# Mutating a helical minibinder against YbcJ

The surface this binder covers on YbcJ, a ribosome-associated S4-like RNA binding protein from Nocardioidaceae, spans helices, strands and loops, with arginines and lysines beside a small hydrophobic patch. The 83-residue binder lays its first two helices against it.

Target sequence, possibly a single domain: MEIEIGEETIRLGQLLKFANLVADGAEAKTLIIDGAVRVDGEVETRRGRQVGIGSTVEIDLRQGRQELLVVHPGGRGRLLRPTLRDSRSDGHTEPAGDR

Starting binder: SELEEIIKDLLYDVADVEFDEFYNEVLKKKGKEEYTLKVYRELDKIIDSVLEENKDKLENFEIIVAIAEKIIKEKLKKIAAQL

Here is the predicted structure of the unmutated complex.
Amino acid sequence: MEIEIGEETIRLGQLLKFANLVADGAEAKTLIIDGAVRVDGEVETRRGRQVGIGSTVEIDLRQGRQELLVVHPGGRGRLLRPTLRDSRSDGHTEPAGDR
Amino acid sequence: SELEEIIKDLLYDVADVEFDEFYNEVLKKKGKEEYTLKVYRELDKIIDSVLEENKDKLENFEIIVAIAEKIIKEKLKKIAAQL
Repeated sequence: MEIEIGEETIRLGQLLKFANLVADGAEAKTLIIDGAVRVDGEVETRRGRQVGIGSTVEIDLRQGRQELLVVHPGGRGRLLRPTLRDSRSDGHTEPAGDR
Repeated sequence: SELEEIIKDLLYDVADVEFDEFYNEVLKKKGKEEYTLKVYRELDKIIDSVLEENKDKLENFEIIVAIAEKIIKEKLKKIAAQL
């Protein structure tokens, strides 16, 4: 999963929340402190760790390991853009997850 | 320094609590989630500023935390009024 940020870095705890991998800051803090998160292959226990463009973050969740790649905005396809304003409203626009 | 890192971690706790409430009560309800990163940046600026302004008196960390909490709450209130 690629996460776009508009600045050079983001705090690790913010990144997990921004990626929708946790419900709140308390959950992010718990995962990080418990050693469930790696930044560039190394366990990171500080939720204030600055994570930059090009870094890989791995998170061990109950449903499995997730991997984030932090990227610069504007690079990826927008296949999931909202289509509610379009005239096609059937079939394929069921949000596979919703939002 | 070790003390500065401890205090910074306490300020992160404050900012996270305040942001999570602001996100759910303001950004999400108004459909303004696109402002999330901007709000994160504003809170981080406050944290850095409070630490810098008080770097010679870090042993007064309870006061520093209270100052940061107040400033963060005021900032989020102003942002909410502008959305």

All structures and binding effects here are computed rather than measured, with a model's score of the interface deciding each comparison. Every mutation is in the binder, and each mutant is compared with its parent, the best design so far.

## Leucine 37 to tyrosine, aspartate 44 to glutamate

Problem: On helix 2, Leu37 packs against target Ile5 and Phe18, while Asp44 forms a salt bridge with target Arg11 and a hydrogen bond with Gln14. What does enlarging both do?

Solution: The mutant is far inferior by the score, with no reliable pose. Glutamate keeps the charge, so the trouble may be its extra reach or the tyrosine's bulk.

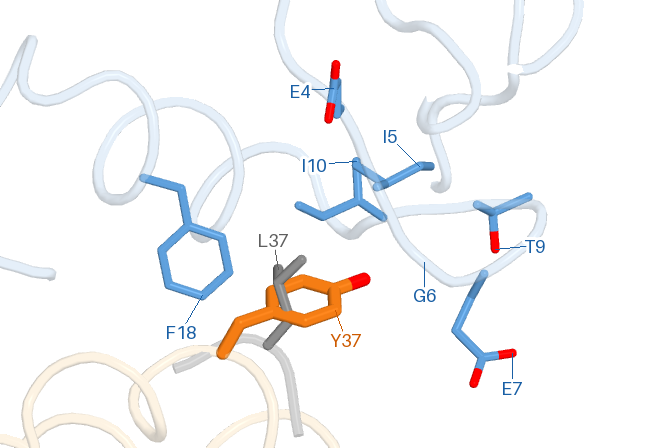
Leucine 37 to tyrosine near target Ile5 and Phe18, with the old side chain gray, the new one orange and target residues blue. These views use one predicted model apiece and draw its polar contacts as dashes; only those that persist from model to model count as bonds in the text.

## Tyrosine 12 to asparagine, aspartate 16 to isoleucine, arginine 41 to glutamine

Problem: On helix 1, Tyr12 rests against target Arg11, Arg47 and Gly48, and Asp16 pairs with target Lys17 and Arg47 while touching Gly25. Arg41, on helix 2, has no steady partner. How does this mutant fare?

Solution: The modelled interface deteriorates sharply, and the binder's placement becomes uncertain. Losing both a broad ring and a doubly paired charge is a likely cause.

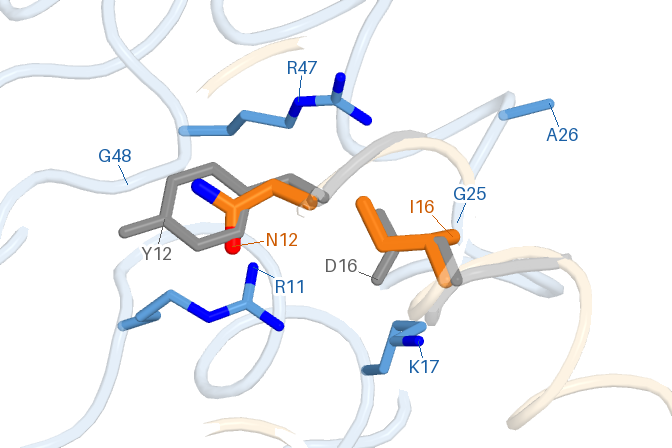
Tyrosine 12 to asparagine and aspartate 16 to isoleucine, near target Arg11, Lys17 and Arg47.

## Aspartate 16 to tryptophan, aspartate 44 to leucine

Problem: Asp16 pairs with target Lys17 and Arg47, and Asp44 with target Arg11. Can hydrophobic side chains take over?

Solution: By the score, this mutant is greatly inferior. No convincing pose emerges, perhaps because neither replacement can balance the target's positive charges.

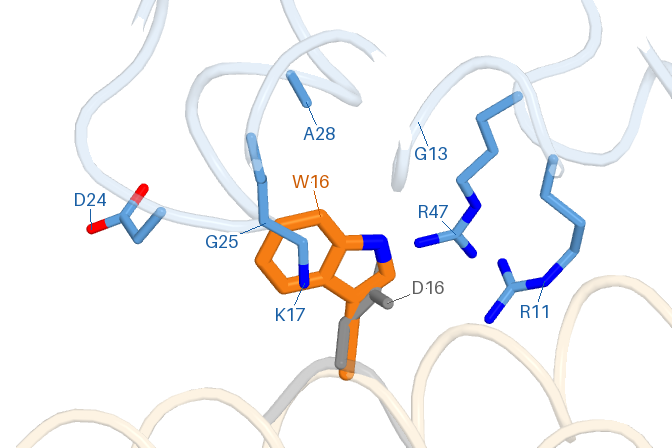
Aspartate 16 to tryptophan, near target Lys17, Gly25 and Arg47.

## Leucine 37 to tyrosine, tyrosine 40 to glutamate

Problem: Leu37 touches target Ile5 and Phe18, and Tyr40, a turn along helix 2, lies against target Gln14. What follows from these two swaps?

Solution: The modelled interface deteriorates severely, leaving no dependable pose. Glutamate probably offers too little packing surface, though Tyr37 could also be responsible.

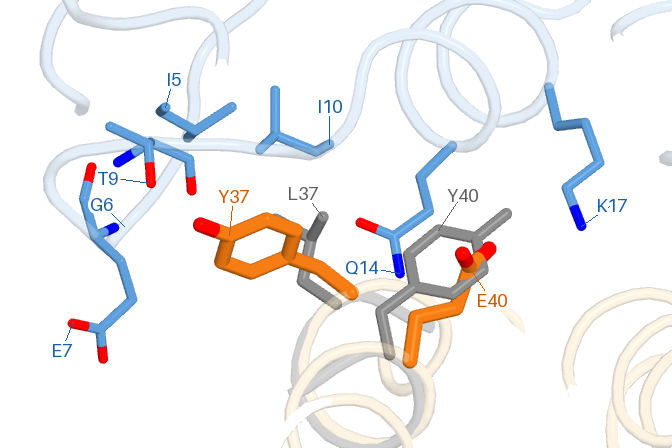
Leucine 37 to tyrosine and tyrosine 40 to glutamate, near target Ile5, Gln14 and Lys17.

## Aspartate 13 to leucine, aspartate 20 to serine

Problem: On helix 1, Asp13 pairs with target Lys29 and Arg47, while Asp20 pairs with target Lys17 and touches Asp24. What happens when both turn neutral?

Solution: The result is much inferior by the score, and the model cannot place it with confidence. These charges plausibly help align the helix on the basic surface.

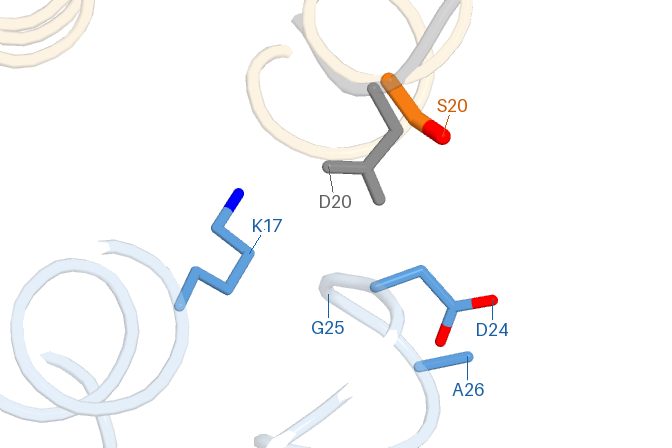
Aspartate 20 to serine, near target Lys17, Asp24 and Gly25.

## Glutamate 33 to glutamine, isoleucine 72 to methionine

Problem: Neither Glu33 on helix 2 nor Ile72 on helix 3 steadily touches the target. What does changing them do?

Solution: The modelled interface improves, and this mutant becomes the parent. Neither new residue makes a steady contact, so contacts at these positions do not explain the gain.

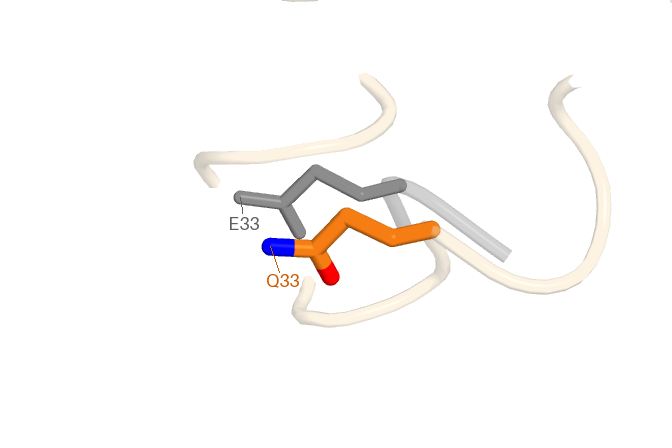
Glutamate 33 to glutamine, with no target residue close enough to draw.

## Tyrosine 40 to isoleucine, aspartate 44 to tyrosine

Problem: In this parent, Tyr40 packs on target Gln14 and Lys17, and Asp44 bonds with target Arg11 and Gln14. Can the ring move one turn along?

Solution: The score marks the mutant as far inferior, and its pose is unreliable. Tyr44 cannot form the salt bridge, and branched isoleucine may cover less than a ring.

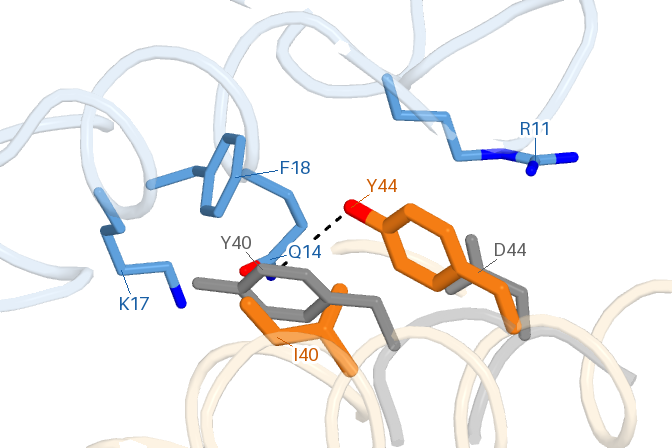
Tyrosine 40 to isoleucine and aspartate 44 to tyrosine, near target Arg11, Gln14 and Lys17.

## Phenylalanine 19 to arginine, leucine 37 to lysine

Problem: Phe19, on helix 1, just grazes target Lys17, and Leu37 meets target Ile5 and Phe18. How do two positive charges fare here?

Solution: The modelled interface deteriorates badly, with no trustworthy placement. Arginine may repel Lys17, and lysine probably suits the hydrophobic patch poorly.

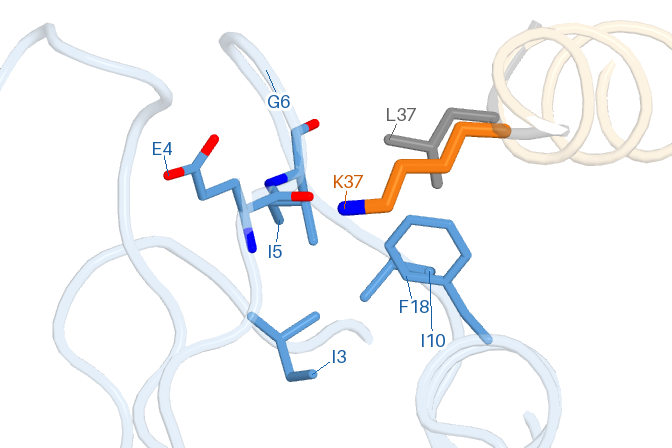
Leucine 37 to lysine, near target Ile5 and Phe18.

## Tyrosine 40 to phenylalanine, glutamate 53 to lysine

Problem: Tyr40 lies on target Gln14 and Lys17, while Glu53, farther along helix 2, has no steady partner. What comes of removing a hydroxyl and reversing a charge?

Solution: This mutant is superior by the score, and both mutations carry forward. Phe40 keeps the same partners, suggesting the hydroxyl is dispensable, and Lys53 makes no steady contact. Binder Phe19 now packs on target Lys17, while binder Arg41 loses a contact with target Glu8. Neither mutation can be credited alone.

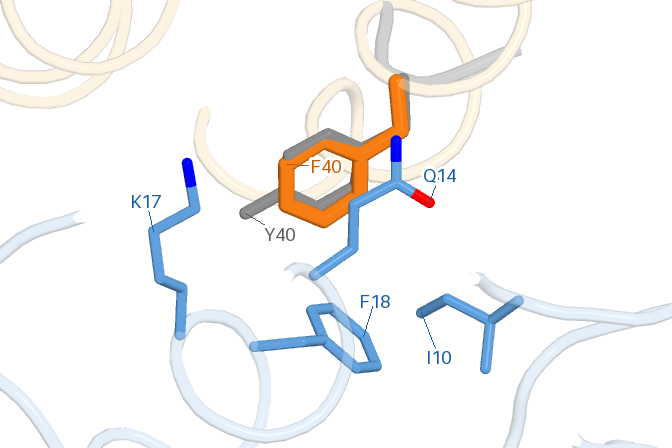
Tyrosine 40 to phenylalanine, near target Gln14, Lys17 and Phe18.

## Tyrosine 12 to aspartate, aspartate 44 to glutamine

Problem: Tyr12 covers target Arg11, Arg47 and Gly48, and Asp44 also engages Arg11. Can the negative charge shift from position 44 to 12?

Solution: A steep deterioration of the modelled interface follows, and no clear pose remains. An acid near the arginines apparently cannot make up for losing both the ring and the original salt bridge.

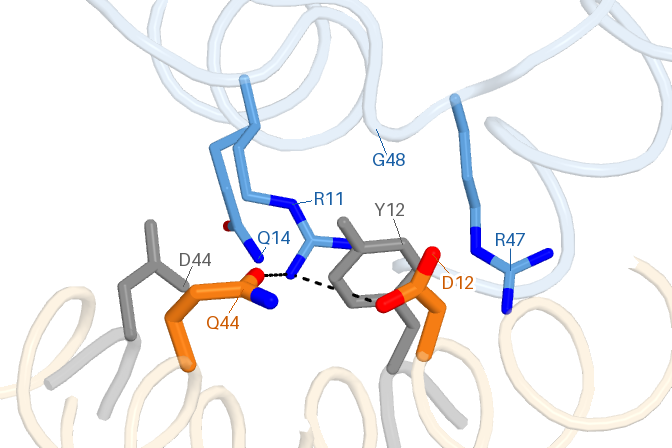
Tyrosine 12 to aspartate and aspartate 44 to glutamine, near target Arg11, Gln14 and Arg47.

## Aspartate 16 to serine, aspartate 20 to asparagine

Problem: Both aspartates pair with target Lys17. Asp16 also reaches target Arg47, and Asp20 hydrogen-bonds to the backbone of target Gly25. Will neutral polar groups serve?

Solution: The mutant is inferior by a wide margin in the score, and its position is uncertain. Both replacements can hydrogen-bond, which suggests that charge itself matters at one or both sites.

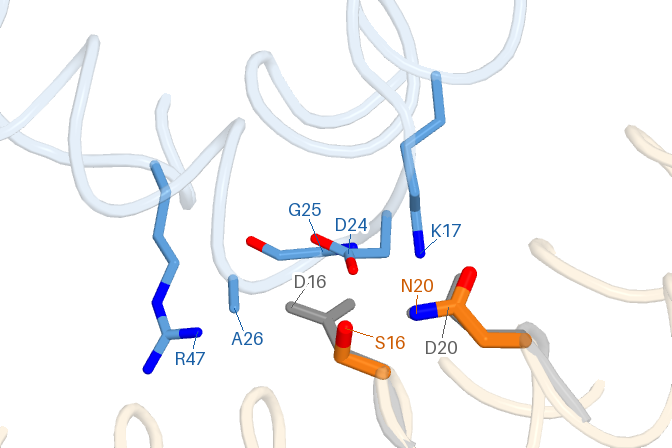
Aspartate 16 to serine and aspartate 20 to asparagine, near target Lys17, Gly25 and Arg47.

## Threonine 36 to isoleucine, leucine 43 to isoleucine, aspartate 56 to glycine

Problem: Thr36, on helix 2, packs against target Phe18. Leu43 on the same helix and Asp56 in a loop lack steady partners. What is the combined effect?

Solution: The modelled interface improves, and all three mutations enter the parent. Ile36 stays on Phe18, Ile43 brushes target Arg11, and Gly56 has no steady contact. A more hydrophobic neighbor may suit Phe18, though that mutation is not tested alone.

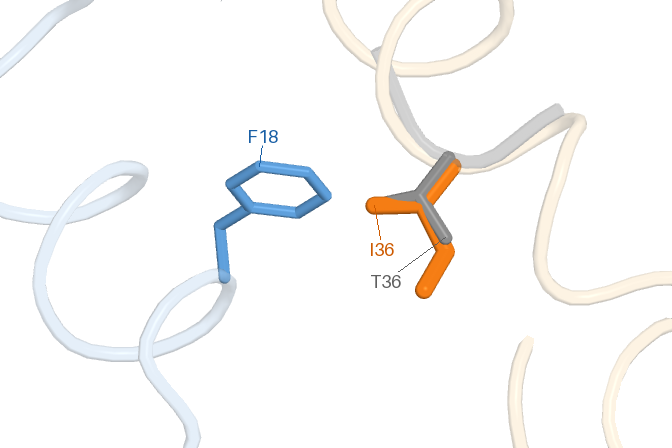
Threonine 36 to isoleucine, beside target Phe18.

## Tyrosine 12 to tryptophan, phenylalanine 40 to methionine

Problem: Tyr12 packs on target Arg11, Arg47 and Gly48, and Phe40 on target Gln14 and Lys17. How do a larger ring and a flexible chain compare?

Solution: The mutant is inferior by the score. The pose shifts, yet Trp12 keeps the same partners. Met40 keeps its own, adding packing on target Phe18 and a backbone hydrogen bond with Gln14, and binder Arg41 bonds to the backbone of target Thr9. These added contacts do not explain the decline.

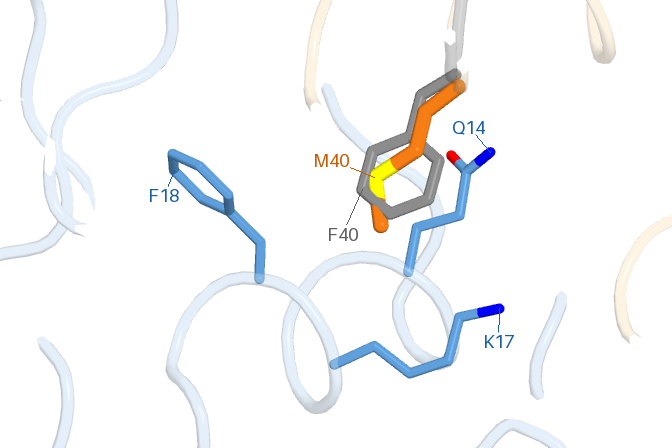
Phenylalanine 40 to methionine, near target Gln14, Lys17 and Phe18.

## Aspartate 9 to glutamate, aspartate 13 to serine, phenylalanine 40 to methionine

Problem: On helix 1, Asp9 holds target Arg47 by a salt bridge and a backbone hydrogen bond, and Asp13 pairs with target Lys29 and Arg47. Phe40 rests on target Gln14 and Lys17. What do these three mutations bring?

Solution: The modelled interface deteriorates greatly. Glu9 preserves both links and Met40 adds target Phe18, but Ser13 keeps only a hydrogen bond to Arg47. Its lost salt bridges are a likely cause, although the other mutations may contribute.

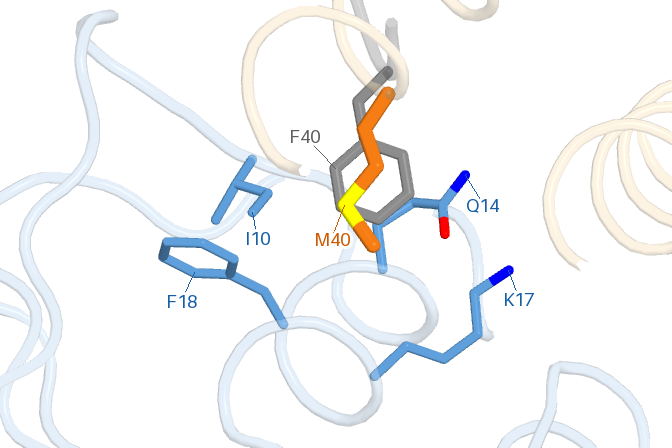
Phenylalanine 40 to methionine, with target Ile10, Gln14, Lys17 and Phe18.

## Tyrosine 12 to phenylalanine, leucine 37 to serine, aspartate 44 to threonine

Problem: Tyr12 lies on target Arg11, Arg47 and Gly48, Leu37 on target Ile5 and Phe18, and Asp44 bonds with target Arg11 and Gln14. How does this trio fare?

Solution: By the score it is far inferior, and it lacks a credible pose. Ser37 gives up hydrophobic bulk and Thr44 a charge, so the milder change at 12 cannot be judged separately.

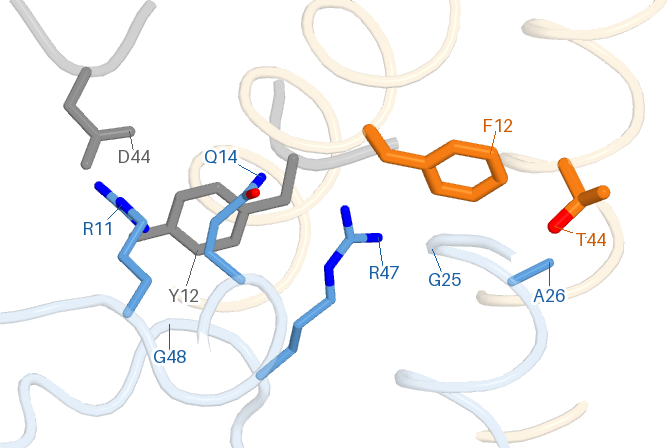
Tyrosine 12 to phenylalanine and aspartate 44 to threonine, near target Arg11, Gln14 and Arg47.

## Tyrosine 12 to glutamine, phenylalanine 40 to glutamate

Problem: Tyr12 packs on target Arg11, Arg47 and Gly48, and Phe40 on target Gln14 and Lys17. Can polar chains stand in for the rings?

Solution: The modelled interface deteriorates heavily, and the model finds no secure pose. Flat rings probably cover these long target side chains better than flexible polar groups do.

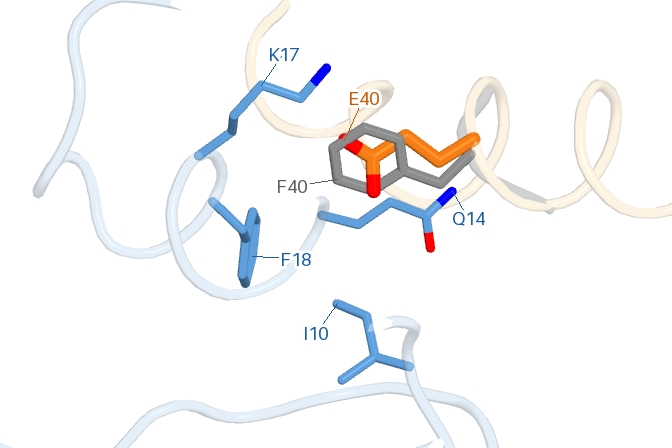
Phenylalanine 40 to glutamate, near target Gln14, Lys17 and Phe18.

## What the predictions favor

The best design carries glutamate 33 to glutamine, threonine 36 to isoleucine, tyrosine 40 to phenylalanine, leucine 43 to isoleucine, glutamate 53 to lysine, aspartate 56 to glycine and isoleucine 72 to methionine. It is far superior to the start by the score, with a confidently predicted interface.

Final binder: SELEEIIKDLLYDVADVEFDEFYNEVLKKKGKQEYILKVFREIDKIIDSVLEKNKGKLENFEIIVAIAEKIMKEKLKKIAAQL

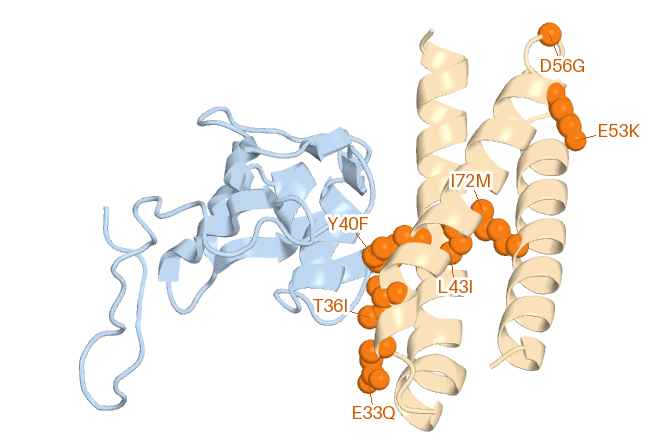
The final complex, with the target pale blue, the binder pale orange and side chains that differ from the start as orange spheres.

The predictions favor aspartates at binder positions 9, 13, 16 and 20, facing target Lys17, Lys29 and Arg47, and at 44, facing target Arg11 and Gln14. They also favor tyrosine at 12 against the target's arginines, phenylalanine at 40 over target Gln14 and Lys17, and aliphatic side chains at 36 and 37 on the patch around target Phe18. Binder Arg41 adds a salt bridge to target Glu7.

Because every mutant combines mutations, the warnings for single positions are inferences. The predictions argue against neutralizing the interface aspartates, replacing either ring with a polar chain, or putting a bulkier, polar or charged residue at 37.